The binder covered a mostly helical patch on a macro domain-containing protein, where arginine side chains lay beside a tryptophan, a tyrosine and exposed leucines, with loops at the edges. All structures and binding outcomes here were computed from models of the complex, and none was measured.

Target sequence: MIHTVYGNMVEAIAENDLYGRREFYVHGCNAQGAMGRGIAGEFRREYPTVWKDYRRAYLLQGLKVGDVISVELSDSWGIVFNAITQEFYGADKNVVYVDYDGLRKCFKKINKMILNWNTEFPEVVYDKVLNFPLIGAGLANGDWNIIEKIIDDEIDNSIEKVLWKLP

Starting 76-residue minibinder: MPRIDLDEDIDEVIRKLREVIRENAGEKIIELEVVYKGKSWVVKIYISDDDDDDDEDVLLLLYAILLEQAEKRLNQ

In silico complex, binder last:
Amino acid sequence: MIHTVYGNMVEAIAENDLYGRREFYVHGCNAQGAMGRGIAGEFRREYPTVWKDYRRAYLLQGLKVGDVISVELSDSWGIVFNAITQEFYGADKNVVYVDYDGLRKCFKKINKMILNWNTEFPEVVYDKVLNFPLIGAGLANGDWNIIEKIIDDEIDNSIEKVLWKLP
Amino acid sequence: MPRIDLDEDIDEVIRKLREVIRENAGEKIIELEVVYKGKSWVVKIYISDDDDDDDEDVLLLLYAILLEQAEKRLNQ
């Protein structure tokens, strides 16, 4: 069951850490090495390591739709997944930029990473909570009904799913 | 093939990296000859269409990556 919260997901990371909540976060990225708009731009400004690890992966090997670059924030504030959910980016309202098969591959990988995280990296225990915006449905023009079903199908029920909407 | 000598001062290396990106605008992949402590090798890097030659964050990241790879190669 996906729980809806109204607020800014990027700002919530610091608040969750203040209350001892160490959670997982995902946002959509393109395969072209650009991170400047929407929530991705906010992640770049507020948590530069999210951008640096995304760009490092691009600089070294390029990116493919379906890739996920996990970033542990400093002092274990949280884990951010850069999910490569689309090849290109743009502003054409008649173009669907999100790749639904790629988004599914991303969430399959994220599911496996969350379920195994505390066993593989026992130094810090993370709560099984995955936070996301309307990933793929905003600027990428995806159908949220399709994306929501993919997330619900691919993310195990033991993982709490939290959708963030701006007020 | 552009040549990047990591033994040079960081400001000079950054200036040359900026020139490489500017001169290769429109390309997705650049091959560089990297020189470090008397050895050289070829590095392939991916560049973005919206890289700005004034974007120091990208240039500093690229410098750090090249240096890390060079040091790894010396310690093989």
């Amino acid at each position: 069951m996906i729980h809806t919260v109204y607020g800014n997901m990027v700002e919530a990371i610091a608040e969750n850490d203040l209350y001892g909540r160490r959670e997982f976060y995902v946002h959509g990225c393109n395969a072209q090495g650009a991170m400047g708009r929407g929530i991705a731009g906010e992640f770049r400004r507020e948590y530069p390591t999210v951008w640096k690890d995304y760009r490092r992966a691009y600089l070294l090997q390029g990116l493919k739709v379906g890739d996920v670059i996990s970033v542990e924030l400093s002092d274990s504030w949280g884990i951010v997944f850069n999910a490569i959910t689309q090849e290109f980016y743009g502003a054409d309202k008649n173009v669907v930029y999100v790749d639904y098969d790629g988004l599914r591959k991303c969430f399959k990988k994220i599911n496996k990473m969350i379920l195994n995280w505390n066993t593989e990296f026992p130094e810090v225990v993370y709560d099984k909570v995955l936070n996301f915006p309307l990933i793929g449905a905003g600027l990428a023009n995806g159908d949220w009904n399709i994306i929501e079903k993919i997330i619900d199908d691919e993310i195990d029920n033991s993982i709490e799913k939290v959708l963030w909407k701006l007020p | 093939m552009p040549r990047i000598d990591l033994d040079e001062d960081i400001d000079e290396v950054i200036r040359k990296l900026r020139e490489v990106i500017r001169e290769n605008a429109g390309e997705k992949i650049i091959e560089l000859e990297v020189v470090y402590k008397g050895k050289s090798w070829v590095v392939k890097i991916y560049i973005s269409d919206d890289d700005d030659d004034d974007d120091e964050d990208v240039l500093l990241l690229l410098y750090a990556i090249l240096l890390e790879q060079a040091e790894k190669r010396l310690n093989q």

In the starting model, binder Y46, on the third strand, lay against the target stretch Y58, L59, L60, Q61 and G62 and made a backbone-to-backbone hydrogen bond with L59. The binder's third helix laid D57, V58, L61 and I65 along target W51, R55, R56, L59 and L60. Binder D51, D55 and E68 formed salt bridges with target R55, R44 and R56, respectively. All substitutions below were made in the binder.

The I10K+I47L+D52E variant's predicted affinity rose above that of the starting design. Position 10, in the first helix, and position 52, in the second, had no steady target contact before or after. In the loop following the third strand, L47 kept the backbone hydrogen bond that I47 had made to target Y58. These contacts did not explain the gain, and no single substitution could be credited. All three were carried forward as the running best.

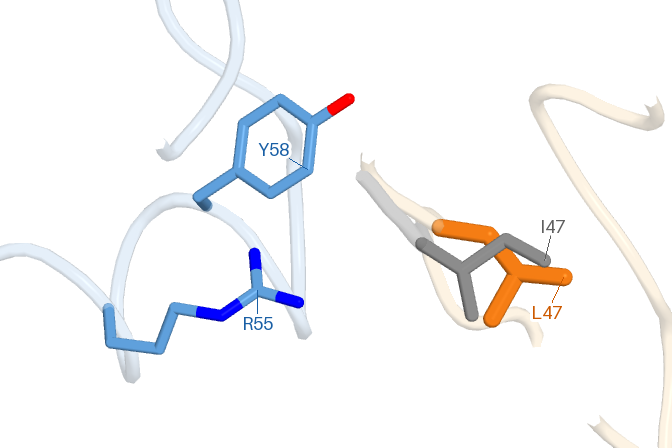
I47L beside target R55 and Y58, with the old side chain gray, the new one orange and target residues blue. Dashes in these pictures mark polar contacts in a single prediction; the description keeps to bonds found in a majority of the models.

Predicted binding after Y46H+I65Q was far weaker. The variant had no reliable docked arrangement, so its new contacts could not be read. Y46 had covered target Y58 through G62, and I65 had rested on target R56 and L60. Smaller or more polar side chains probably suited these largely nonpolar contacts poorly, though either substitution could have been responsible. Both were dropped.

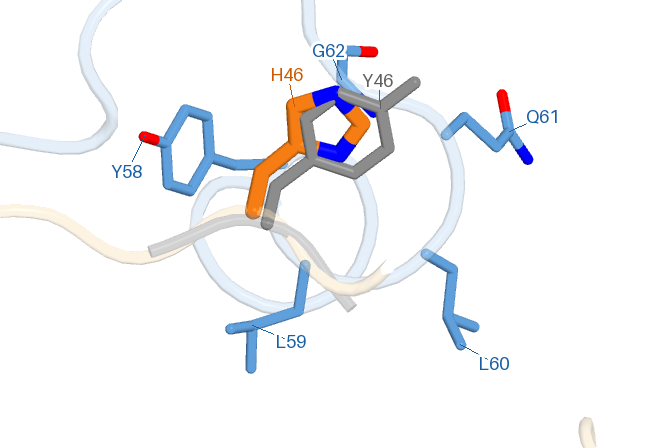
Y46H with target Y58, L59, L60, Q61 and G62.

Following Y46W+S48M+D55A, the target was expected to be bound worse than by the running best. W46 kept the tyrosine's packing partners and backbone bond. In the adjoining loop, M48 traded the serine's hydrogen bond to the target Q32 backbone for packing on target G33, A34 and R55. A55 could not keep the salt bridge to target R44, and binder D51 also lost its bridge to target R55. The lost polar contacts may have outweighed the new packing, but the three effects were not separable. The set was discarded.

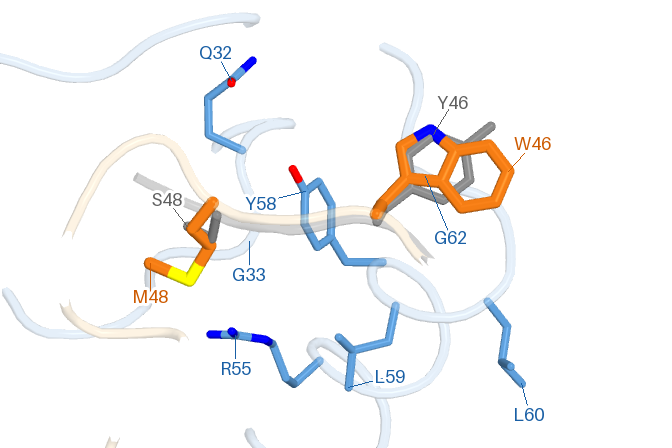
Y46W and S48M with target Q32, G33, R55, Y58, L59, L60 and G62.

In comparison to the running best, the binder carrying D53E showed a computed loss of affinity. Neither acid at this second-helix position touched the target steadily. Elsewhere, binder S48 gained packing on target G33, while binder K72 came close to the like-charged target R56. That repulsion might have contributed, but the link to the substitution was indirect. D53 stayed.

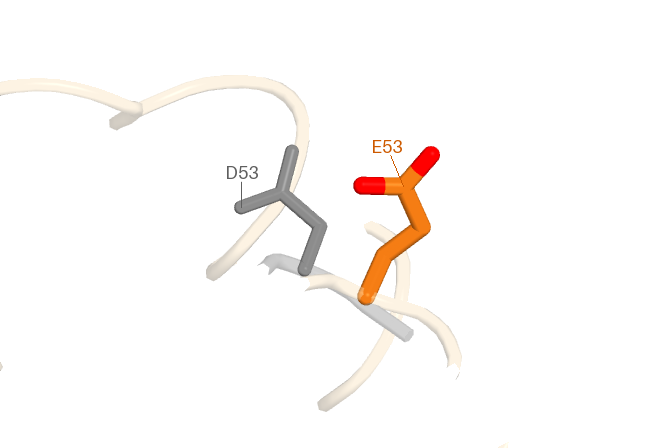
D53E, with no target residue close enough to be drawn.

Relative to the running best, K28P+L47F+I65L made the modelled interaction far weaker. P28 gave up a glancing loop contact with target Y58, F47 kept the backbone bond to that residue, and L65 added target L59 to its packing on R56 and L60. Binder S48 came to rest on target G33 but lost its hydrogen bond to Q32, and the bridges from binder D55 to target R44 and binder E68 to target R56 disappeared. The added packing apparently did not compensate for polar losses spread across the site. None of the three was kept.

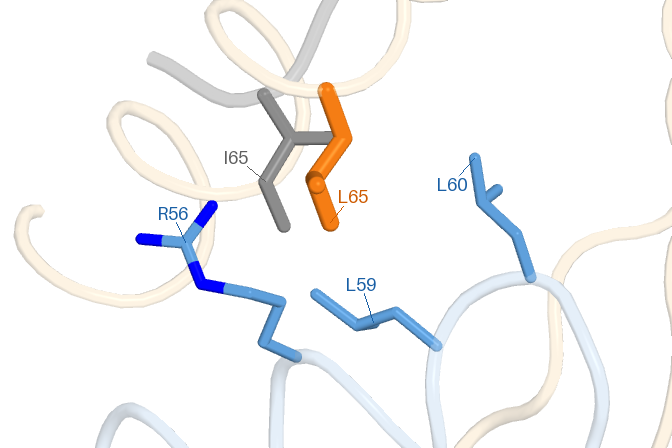
I65L with target R56, L59 and L60.

The D55R variant's predicted affinity sank below that of the running best. The loop aspartate had paired with target R44, and arginine put a positive charge beside it instead. Binder D51 lost its bridge to target R55 as well. In this background, the charge reversal and the accompanying loss of the neighboring bridge plausibly accounted for the decline, and D55 was retained.

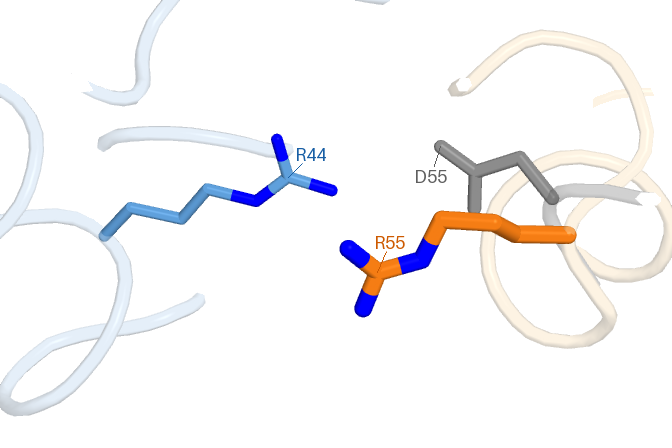
D55R next to target R44.

Binding after L47Y was computed to be weaker. The tyrosine only grazed target R55, Y58 and L59, and the leucine's backbone bond to Y58 was gone. Binder S48 lost its bond to target Q32, while binder D53 replaced D55 as a partner of target R44. The bulkier ring seemed to have shifted the loop without finding a snug site of its own, so L47 stayed.

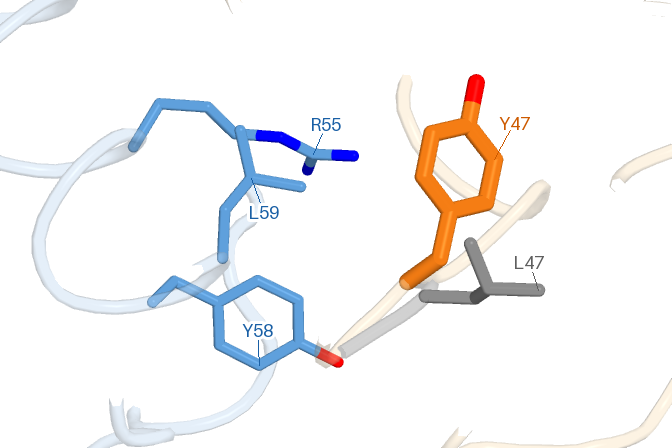
L47Y with target R55, Y58 and L59.

Following I45M+L47Y+D57I, the target was predicted to be bound far worse than by the running best. No dependable pose emerged. I45, on the third strand, had only brushed target L59, whereas D57 had packed on target W51 and formed a salt bridge with R44, a pairing that isoleucine could not make. L47Y had already been unfavorable alone, and the shares of the other substitutions were unknown. The variant was set aside.

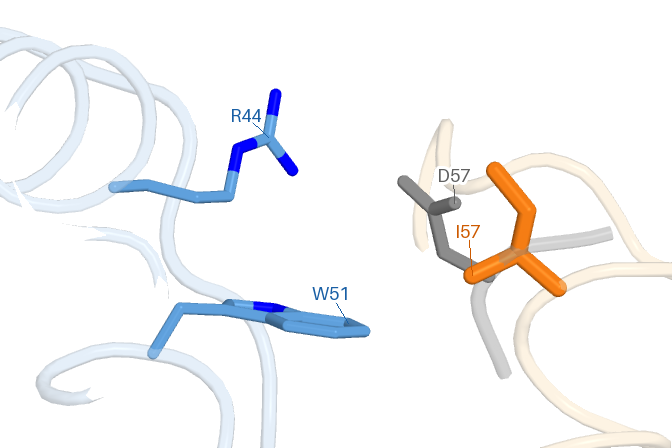
D57I with target R44 and W51.

In comparison to the running best, the binder carrying Y46T showed a large predicted loss of affinity. Threonine kept the backbone bond with target L59, still packed on Y58, L59 and G62, and added a hydrogen bond to the Y58 backbone. Binder S48 also settled against target Y58. However, the short side chain no longer reached target L60 or Q61, suggesting that the ring's broad coverage was worth more than an extra hydrogen bond. Y46 was retained.

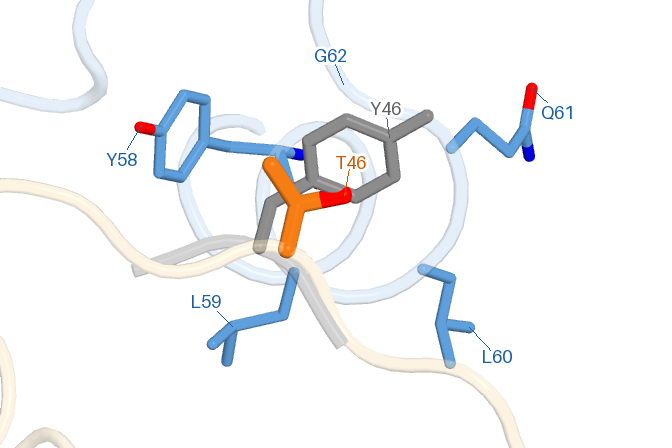
Y46T with target Y58, L59, L60, Q61 and G62.

Relative to the running best, D51E+V58S made the modelled interaction stronger. Locally, contacts were lost: E51, in the second helix, gave up the bridge to target R55, and S58 only skimmed target R44, W51 and R55, where valine had packed on the latter two. Binder L61 also lost touch with target L59. In exchange, binder D49 gained a hydrogen bond to target Y89, and binder E52 packed on target A34. A small repositioning toward these target loops may have produced the gain, though neither substitution was tested alone. The pair entered the running best.

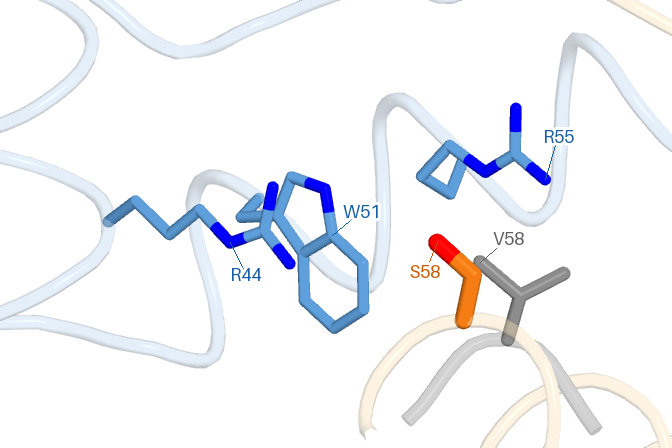
V58S with target R44, W51 and R55.

The Y46I variant's predicted affinity fell far below that of the new running best. The model could not place this binder with confidence. Isoleucine was nonpolar but short and branched, and probably could not span target Y58 through G62 as the flat tyrosine ring had. Together with Y46T, this suggested that reach and shape mattered here. The tyrosine stayed.

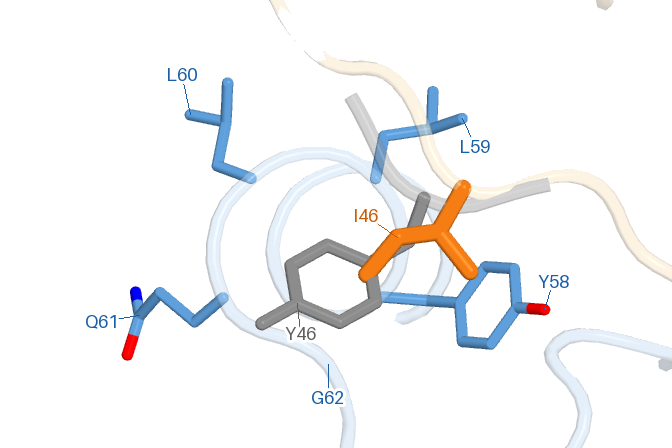
Y46I with target Y58, L59, L60, Q61 and G62.

Predicted binding after L61F was far weaker. Leucine had packed on target W51, K52 and R55, and phenylalanine kept those partners while adding R56 and L59. Binder L62 and Q69 gained contacts with target L59 and L60, respectively, but binder D57 lost its packing on target W51. The larger ring may have tilted the third helix, although the contacts alone did not explain so large a decline. L61 was kept.

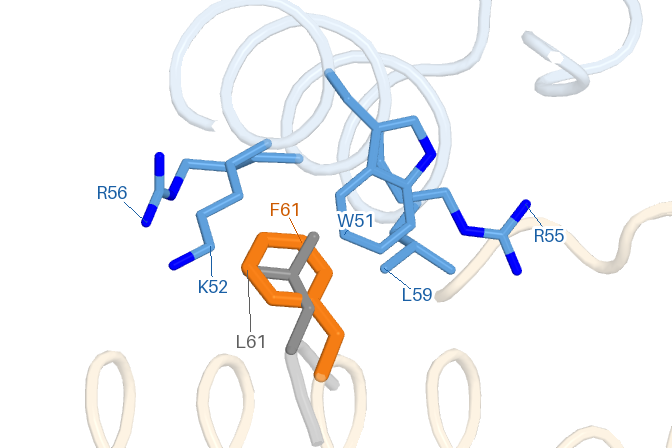
L61F with target W51, K52, R55, R56 and L59.

Following D55R, now made on the design containing E51 and S58, the target was expected to be bound better than by the running best. As before, a salt bridge to target R44 became a close approach of like charges, so the local contacts did not explain the gain. This time, however, there was no bridge from binder position 51 to lose, and binder E52 and D57 both paired with target R44 in the resulting model, perhaps cushioning the repulsion. The substitution's effect evidently depended on its surroundings. It was carried forward.

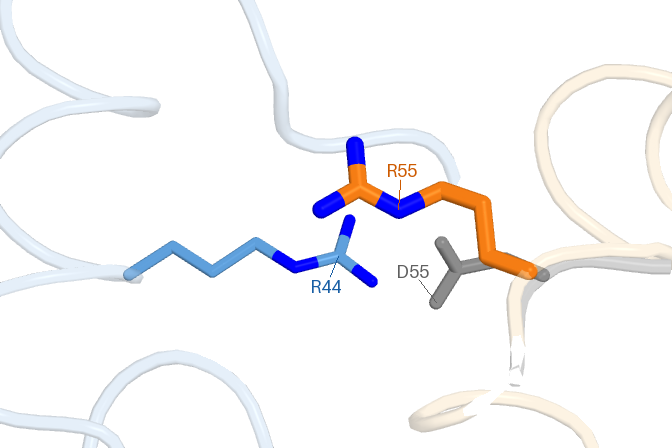
D55R next to target R44.

In comparison to the running best, the binder carrying Y46I+E52H+L61W showed a large computed loss of affinity. Its placement on the target was too uncertain to interpret. Y46I had been very unfavorable alone and might have sufficed. In addition, E52H removed an acid that had bridged to target R44 and packed on A34, while L61W put a still larger ring where phenylalanine had fared poorly. All three were dropped.

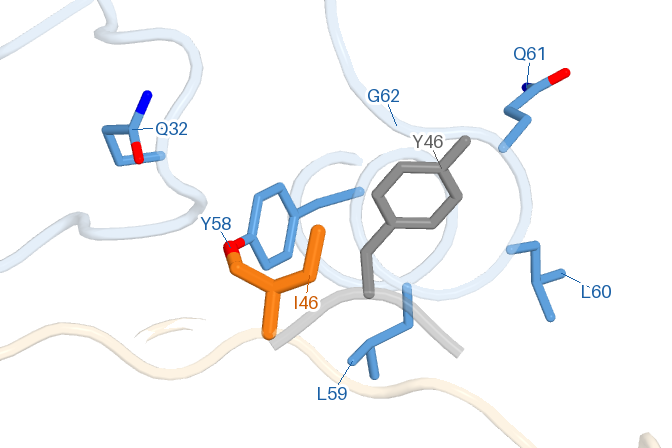
Y46I with target Q32, Y58, L59, L60, Q61 and G62.

Relative to the running best, I45S+D49E+D57N made the predicted interaction far weaker. Again, no trustworthy pose was found. I45 had scarcely met target L59 but may have supported the binder's own fold. D49E lengthened the side chain that had bonded to target Y89, and D57N removed a charge that had paired with target R44. Any of these could have contributed, and none was kept.

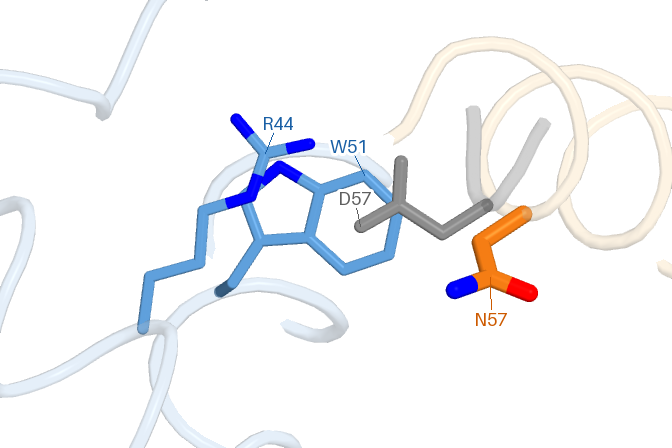
D57N with target R44 and W51.

The Y46N+S58N+I65V variant's predicted affinity sank far below that of the running best. N46 hydrogen-bonded to the backbone of target Y58 and L59 and packed on both, but left L60, Q61 and G62 uncovered. N58 packed on target R55, and V65 added target L59 to its partners. Binder D50 and D54 gained bridges to target R55 and R44, and binder S48 rested on target Y58, yet the contacts with target Q32, Y89 and A34 were lost. The result resembled Y46T, with new polar bonds apparently failing to replace the ring, although no substitution was isolated. The variant was discarded.

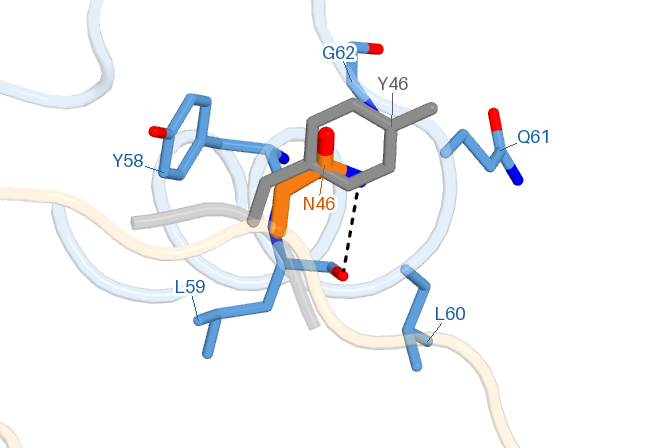
Y46N with target Y58, L59, L60, Q61 and G62.

The best design overall carried I10K+I47L+D51E+D52E+D55R+V58S. It had a confidently modelled interface and was predicted to bind far better than the start.

Final sequence: MPRIDLDEDKDEVIRKLREVIRENAGEKIIELEVVYKGKSWVVKIYLSDDEEDDREDSLLLLYAILLEQAEKRLNQ

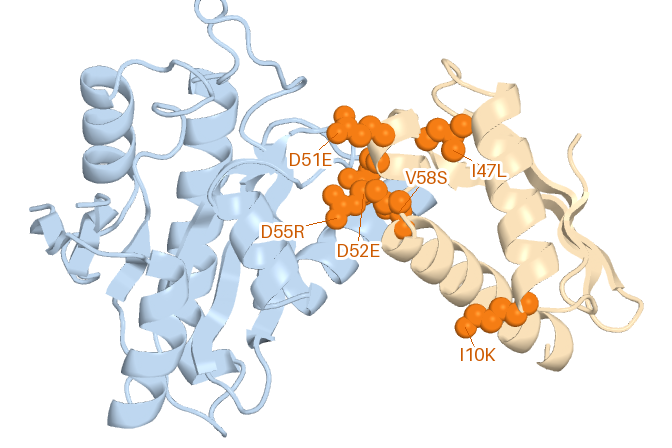
The whole final complex, with the target pale blue, the binder pale orange and side chains that differ from the start as orange spheres.

Taken together, the predictions favored tyrosine at binder position 46, spread across target Y58 through G62 with its backbone bonded to L59. Shorter replacements fared very poorly, and tryptophan kept the contacts but was never tested alone. The best model continued with leucine at 47, bonded through its backbone to target Y58, serine at 48, bonded to target Q32 and R55, and aspartate at 49, bonded to target Y89. Along the third helix, it used medium-sized aliphatic side chains, with L61 on target W51, K52 and R55, and I65 on target R56 and L60. Acids met the target's arginines: binder E52 and D57 at R44, binder D53 at R55, and binder E68 at R56.

The predictions argued against shrinking position 46, placing aromatic rings at 47 or 61 and, less certainly, removing the acid at 57. Arginine at binder position 55 was favored only once E51 and S58 were present, so such a charge change needed judging in its own background. Additional contacts were not enough in themselves, and the preferred designs kept the tyrosine's coverage, the loop hydrogen bonds and the acidic partners together.